The starting design was an antibody Fv directed at a cupin domain-containing protein from Phycisphaerae.

Target sequence: MGTPLLDGTRPELVELLATCPIVAGATVSRALLNTPDGRVIVFAMDAGQEMSEHRAPFMASVQVLDGRLSFGVDGKDREMRANDWLIMPPNAPHRLLAIEPTRFVLTLFKRGS

Starting design: VH: QVQLQESGPGLVKPSETLSLTCTVSGFSIRNSLWSWIRQPPGKGLEWIGYIQYGKSPNFHSPLKSRVTISVDTSKNQFSLKLSSVTAADTAVYYCAKIVGIWTFGSGVEYVFDYWGQGTLVTVSS VL: DIQMTQSPSSLSASVGDRVTITCRASENINGLLAWYQQKQGKAPKLLLYAVDYLEDGVPSRFSGSGSGTDYTLTISSLQPEDFATYFCQHYQNNVFTFGQGTKLEIK

A model of the two together, with the target as the first chain:
């Protein structure tokens, strides 16, 4: 993952779809923010791309920006479309399949230990 | 419950091919990364390689020329072939599931969350 | 490839002791380190990941710490079931690397 686009020290406006264009046959990402308070990543997955099982020791959310995403969590696959927002508790295993070319935002919420 | 079970011959002759299969239950082989790891008797763990369905595998460099890993989604299995074996290839062989861990650090951590019981393969004349 | 060096290679301890095992990486690994426990005759079991996060079902007497190149696994009060070999592990650039292992024996 590359250097975050934002450092969080000042107000900044970003057009999310412009940050991470679809690349044919690939899954790519752009780190937007990575601070002690949280992490925000934009993903672009071409149709048919899959992300193997992942989990986090903290709460996380996924928001689909455009396209269609099959999101597997808690043994259920759900189809997500633009503006669908899903919250996951800590340690929830999840996996993804892009049904169409899809972009989404992953946000990780840091908790005090 | 996710379970992994290794199977294959326990004895292989020198110069032949070691061949093992890992059967996965309680989880779809398409949804994770899958690894082979070995442990020579009385020694530490040596990673062999991993595979994701539909992608080229990755191998431990010294073994790369002798190793093949493949996936059979219809049987929910993945397999290991190691050619031209010698006594140095005698080990307990494990299959394992890989999960990605999102961190606040600089990247994604990959770890082995489920392991098979292991199967001893002895290379002997 | 990154080298992972554990110390000590083995140690003996009594039930109730505080035990510390170290893992040193040949370069900064930025906290991307996991620990495994392997009881004799059994497969390894994931204990900790991301330095100090416990896998589900792992007792709270296990903890981890460290940064950069130097990491530790601590058992705060050793129990009889903790006799095992312990391995650290890192992943980078499509390569998994294990430490050589630390064997923990009871006195």
């Amino acid at each position: 993952m590359g250097t975050p686009l934002l450092d969080g020290t000042r107000p900044e406006l970003v057009e999310l779809l412009a940050t991470c264009p679809i690349v044919a046959g690939a899954t790519v990402s752009r780190a937007l923010l990575n601070t002690p308070d949280g992490r925000v990543i934009v993903f672009a997955m071409d149709a048919g791309q899959e992300m193997s099982e992942h989990r986090a020791p903290f709460m996380a959310s996924v928001q689909v920006l455009d396209g269609r995403l099959s999101f597997g969590v808690d043994g259920k696959d759900r189809e997500m479309r633009a503006n669908d927002w899903l919250i996951m508790p800590p340690n929830a295993p999840h996996r993804l399949l892009a049904i169409e070319p899809t972009r989404f935002v992953l946000t990780l919420f840091k908790r005090g230990s | 419950q996710v379970q992994l079970q290794e199977s294959g011959p326990g004895l292989v002759k020198p110069s032949e091919t070691l061949s093992l299969t890992c059967t996965v239950s309680g989880f779809s082989i398409r949804n994770s990364l899958w690894s082979w790891i070995r442990q020579p008797p009385g020694k530490g763990l040596e990673w062999i390689g991993y595979i994701q369905y539909g992608k080229s595998p990755n191998f431990h460099s010294p073994l790369k020329s002798r190793v093949t890993i493949s996936v059979d989604t219809s049987k929910n299995q993945f397999s290991l072939k190691l050619s031209s074996v010698t006594a140095a290839d005698t080990a307990v062989y494990y299959c394992a599931k890989i999960v990605g861990i999102w961190t606040f650090g600089s990247g994604v951590e990959y770890v082995f969350d489920y392991w098979g019981q292991g199967t001893l393969v002895t290379v002997s004349s | 490839d990154i080298q992972m060096t554990q110390s000590p290679s083995s140690l003996s301890a009594s039930v109730g002791d505080r035990v510390t095992i170290t893992c040193r990486a040949s370069e900064n690994i930025n906290g991307l380190l996991a620990w495994y426990q392997q009881k004799q005759g059994k497969a390894p079991k994931l204990l900790l990941y991301a330095v100090d996060y416990l896998e589900d079902g792992v007792p709270s007497r296990f903890s981890g710490s460290g940064s950069g190149t130097d990491y530790t696994l601590t058992i705060s009060s050793l129990q009889p079931e903790d006799f095992a070999t312990y391995f650290c592990q890192h992943y980078q650039n499509n390569v998994f690397t294990f430490g050589q292992g630390t064997k923990l024996e009871i006195k």

All structures and outcomes were computed, and none was confirmed by experiment. Numbering is sequential along each chain; binder residues are marked VH or VL, and unmarked residues belong to the target.

CDR-H3 dominated the modelled interface. VH Gly100 and VH Trp102 paired their backbones with the target's Glu53–Arg55 loop, while the rings of VH Trp102 and VH Phe104 lay against largely nonpolar surfaces. CDR-H1 met Ser52, Glu53 and Arg95, and VL contacted Arg55, Pro57 and Asn91. Each variant was made from the best design so far, called the template.

## Variant 1

VH R30K/L33T/F104D replaced an arginine grazing Glu50, a leucine against Ser52 and a phenylalanine against Gly38, Arg39, Phe58 and Leu108–Lys110. The variant was predicted to bind more weakly than the template. VH Lys30 made no lasting contact, and VH Thr33 hydrogen-bonded to Ser52. VH Asp104 retained only Phe58 and Lys110, suggesting that a small charged group suited this patch poorly.

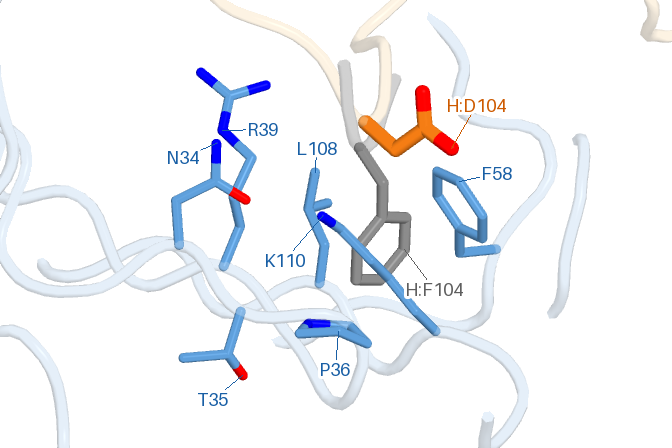
VH F104D near Arg39, Phe58, Leu108 and Lys110, with the old side chain gray, the new one orange and target residues blue. In every panel, a dashed line is a polar contact in that particular model; a bond that most other predictions lack is treated as absent in the text.

## Variant 2

VH V99L lengthened a side chain resting on Glu53, His54 and Arg55. The binder was expected to bind less avidly than the template. Leucine touched the same residues, so contacts did not explain the loss. Valine's β-branching may have better supported the adjacent backbone pairing.

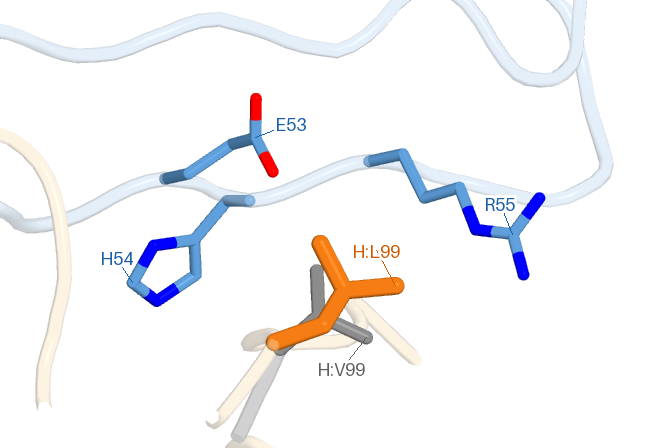
VH V99L beside Glu53, His54 and Arg55.

## Variant 3

VH W102F replaced the indole that lay among Phe43, Met51, His54, Ala56, Leu106 and Leu108 and hydrogen-bonded to His94. The predicted interface was worse than the template's. Phenylalanine kept the backbone bond to Arg55 but lost Met51, Ala56, Leu108 and His94. The pocket probably needed tryptophan's bulk, its ring NH, or both.

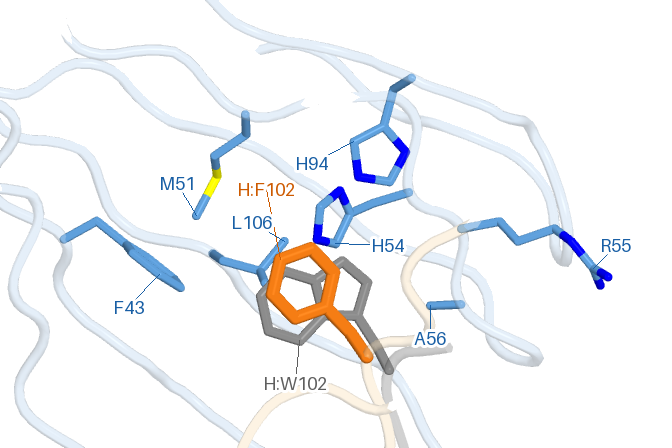
VH W102F among Phe43, Met51, His54, His94 and Leu106.

## Variant 4

VH N31Q/K97N/T103D altered an asparagine contacting Glu53 and Arg95, a lysine salt-bridged to Glu53 and a threonine whose backbone bonded to Arg39. The computed verdict was greatly reduced binding. No reliable complex emerged. Removing the positive charge beside Glu53 was a plausible cause, although it was not tested alone.

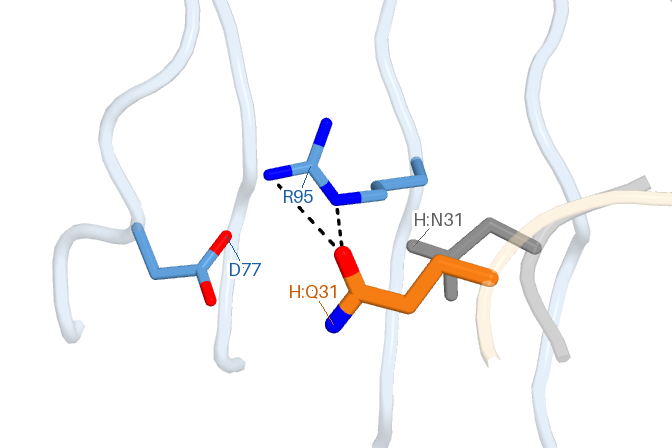
VH N31Q near Asp77 and Arg95.

## Variant 5

VH D113S removed a negative charge close to the similarly charged Glu53. The variant was modelled as binding less tightly than the template. Serine only brushed Arg55. Despite the apparent repulsion, the aspartate may have helped organize the base of CDR-H3.

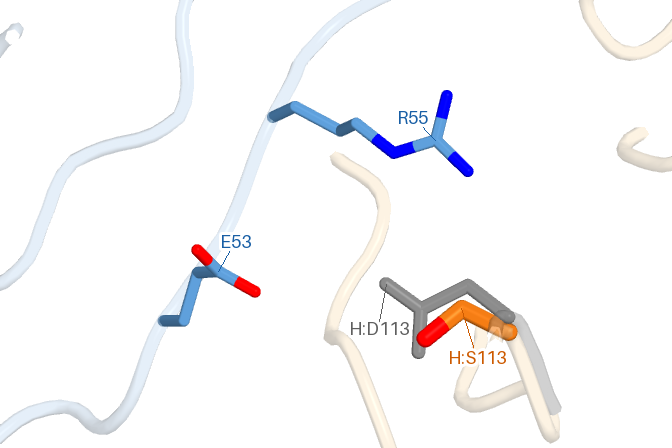
VH D113S near Glu53 and Arg55.

## Variant 6

VH V99F/G107K enlarged the valine on Glu53–Arg55 and a glycine marginally touching Arg39. This was predicted to be a far weaker binder than the template. Its placement was uncertain; crowding by the ring or repulsion between lysine and Arg39 could have contributed.

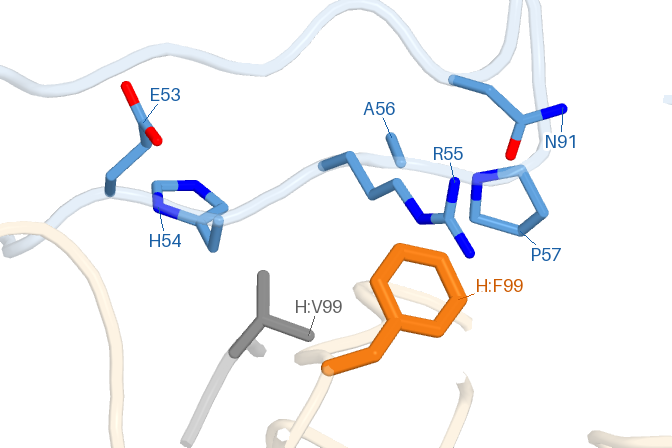
VH V99F with Glu53, His54, Arg55 and Pro57.

## Variant 7

VH V99A with VL Y53V shortened the valine on Glu53–Arg55 and the tyrosine on Pro57. The binder was expected to bind much less avidly than the template. No dependable binding geometry was found, perhaps because packing had been removed at both sites together.

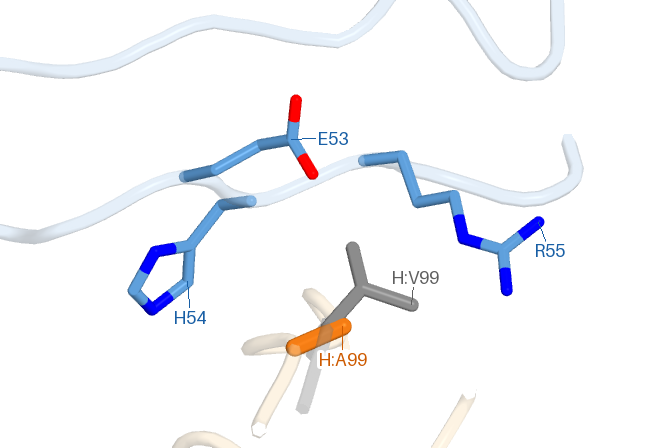
VH V99A beside Glu53, His54 and Arg55.

## Variant 8

VH S32Y/G107Y replaced a serine lightly touching Ser52 and Glu53 and the glycine near Arg39. The computed interface was far worse than the template's. VH Tyr32 lay against Glu53 and Arg95, and VH Tyr107 reached Met1. However, Glu53 lost its packing with VH Phe27 and its backbone bond with VH Asn31, suggesting that added bulk displaced CDR-H1.

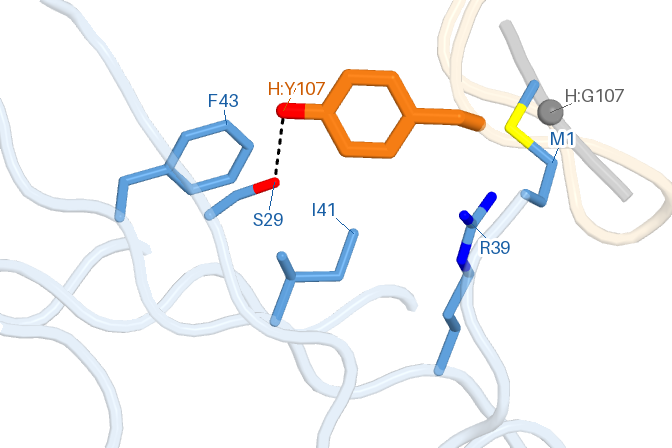
VH G107Y with Met1, Arg39, Ile41 and Phe43.

## Variant 9

VH N31Y changed the residue that paired with the Glu53 backbone and rested on Arg95. The prediction was improved binding, and the variant became the template. Tyrosine kept both contacts, and its ring may have offered Arg95 a broader surface. A backbone bond from VH Gly105 to Arg39 also appeared, but it had accompanied losses in variants 1 and 3.

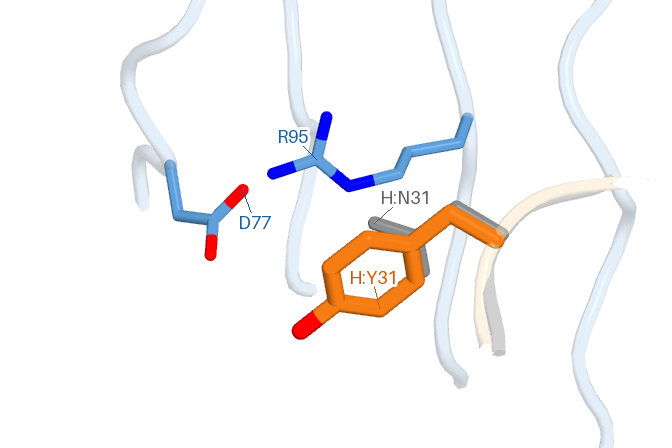
VH N31Y near Asp77 and Arg95.

## Variant 10

VH F27P/Y31R removed the rings lying against Glu53 and Arg95. The variant was predicted to bind less tightly than the template. VH Pro27 made no persistent contact. VH Arg31 kept the backbone bond and gained a salt bridge to Asp77, but sat against positively charged Arg95. Repulsion or lost packing probably outweighed the new bridge.

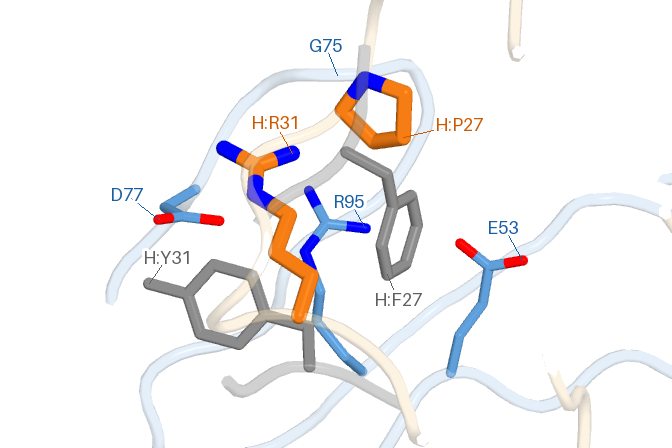
VH F27P/Y31R with Glu53, Asp77 and Arg95.

## Variant 11

VH Q52F/V99I replaced a glutamine skimming Glu50 and Ser52 and the valine on Glu53–Arg55. The variant was the stronger predicted binder, and both changes entered the template. VH Phe52 covered Glu50, Met51 and Ser52, while VH Ile99 kept valine's partners. The ring plausibly added useful packing, and isoleucine, unlike leucine, preserved β-branching, but their contributions were not separated.

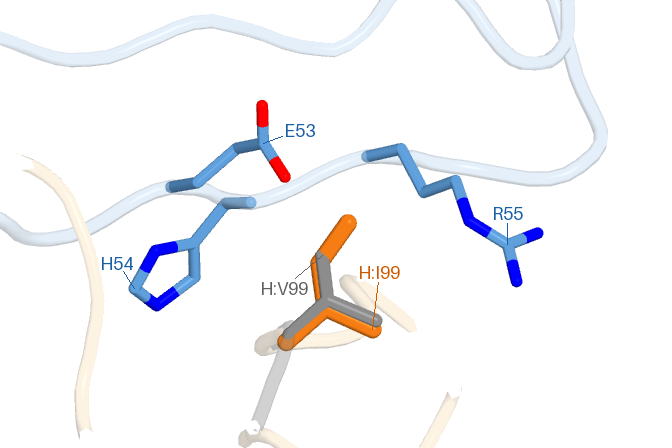
VH V99I beside Glu53, His54 and Arg55.

## Variant 12

VH Y53H/F104M was combined with VL Y53F. In the template, VH Tyr53 had no stable contact, VH Phe104 lay against Gly38, Arg39, Phe58, Leu108 and Lys110, and VL Tyr53 touched Pro57 and Phe58. The computed interface was better than the template's, and all three changes were carried forward.

VH His53 hydrogen-bonded to Glu50. VH Met104 kept a backbone bond to Asn34 and traded packing on Arg39 for Phe109, while VL Phe53 retained tyrosine's partners. The new hydrogen bond or methionine's flexible nonpolar chain could have accounted for the gain.

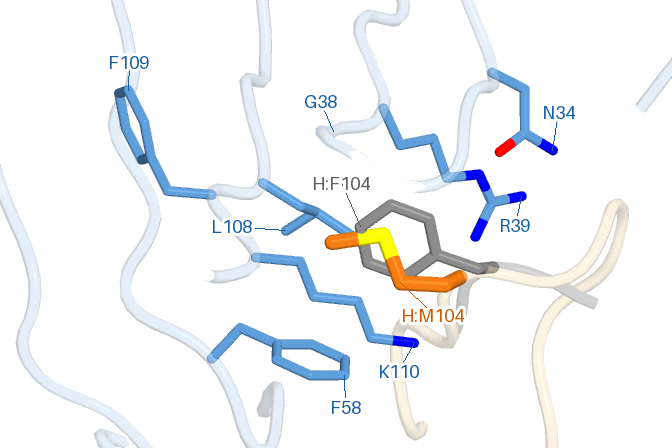
VH F104M among Asn34, Phe58, Leu108 and Phe109.

## Variant 13

VH L33V shortened the leucine against Ser52. The computed verdict was essentially unchanged binding, and the template was retained. Valine scarcely reached Ser52, suggesting that this contact contributed little.

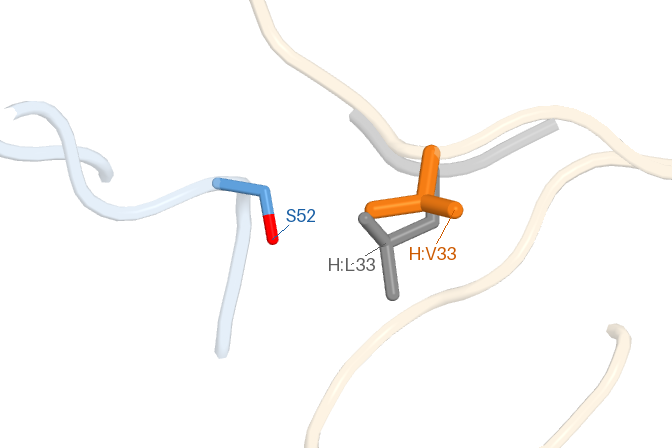
VH L33V beside Ser52.

## Variant 14

VH G100T/T103K with VL F53V altered the glycine paired with Glu53 and Arg55, the threonine bonded to Arg39 and the ring on Pro57 and Phe58. The variant was modelled as binding far less tightly than the template. It could not be placed reliably. Obstructed backbone pairing, repulsion from Arg39 and lost ring packing were all possible causes.

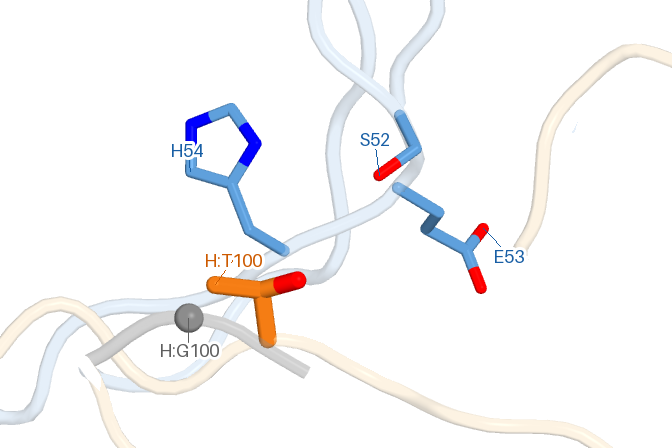
VH G100T near Ser52, Glu53 and His54.

## Variant 15

VH I99P/M104P/Y110P replaced the isoleucine on Glu53–Arg55, the methionine in the Phe58 patch and a tyrosine hydrogen-bonded to His54. This was predicted to be a much weaker binder than the template. No trustworthy arrangement resulted. Prolines restrict the backbone and lack an amide hydrogen, so they probably distorted CDR-H3.

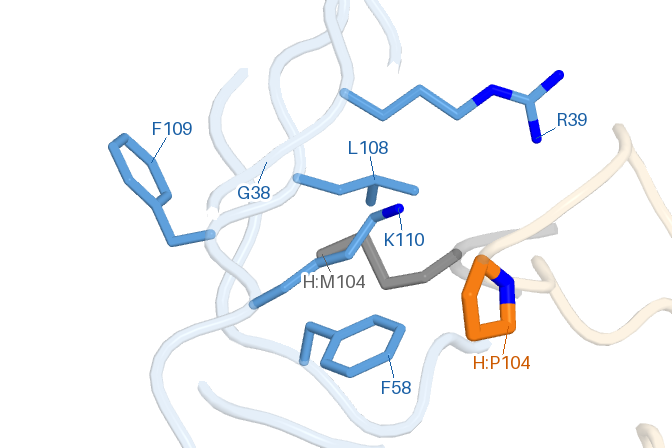
VH M104P with Phe58, Leu108, Phe109 and Lys110.

## Variant 16

VH I99W/G105Y enlarged the isoleucine on Glu53–Arg55 and the glycine whose backbone bonded to Arg39. The binder was expected to bind far less avidly than the template. VH Tyr105 kept that bond, but VH Trp99 lost Glu53, and Arg55 lost contact with VH Ile101 and its hydrogen bond with VL Tyr49. The added bulk apparently disturbed the fit around the target loop.

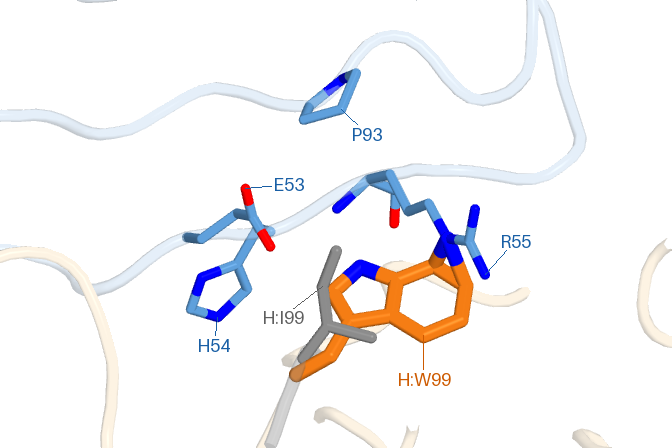
VH I99W with Glu53, His54, Arg55 and Pro93.

## Final design and target preferences

The best design was variant 12, carrying VH N31Y/Q52F/Y53H/V99I/F104M and VL Y53F. It was predicted to bind far better than the starting design, with a confidently modelled interface.

Final sequence: VH: QVQLQESGPGLVKPSETLSLTCTVSGFSIRYSLWSWIRQPPGKGLEWIGYIFHGKSPNFHSPLKSRVTISVDTSKNQFSLKLSSVTAADTAVYYCAKIIGIWTMGSGVEYVFDYWGQGTLVTVSS VL: DIQMTQSPSSLSASVGDRVTITCRASENINGLLAWYQQKQGKAPKLLLYAVDFLEDGVPSRFSGSGSGTDYTLTISSLQPEDFATYFCQHYQNNVFTFGQGTKLEIK

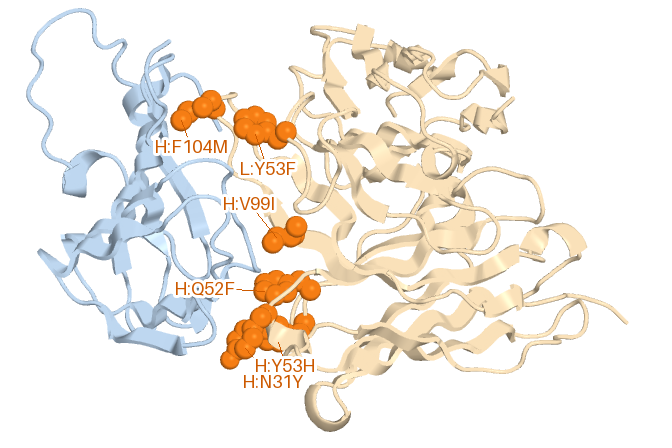
The final complex, with the target pale blue, the binder pale orange and side chains differing from the start as orange spheres.

The predictions favored a CDR-H3 paired with the Glu53–Arg55 backbone through VH Gly100 and anchored by tryptophan at VH 102. They preferred compact, β-branched valine or isoleucine at VH 99, aspartate at VH 113 and tyrosine at VH 31 against Arg95. Combined changes gave less direct support for nonpolar methionine or phenylalanine at VH 104, aromatic rings at VH 52 and VL 53, and a hydrogen-bonding partner for Glu50 at VH 53. The best design also kept the salt bridges from VH Lys97 to Glu53 and VL Glu55 to Arg55, whereas VH 33 tolerated shortening to valine.

On the evidence of combined changes, the predictions disfavored prolines in CDR-H3, larger residues in place of its glycines, charges at VH 103 or VH 104, and very small or aromatic side chains at VH 99. New contacts did not improve predicted binding when the existing fit around Glu53–Arg55 was lost.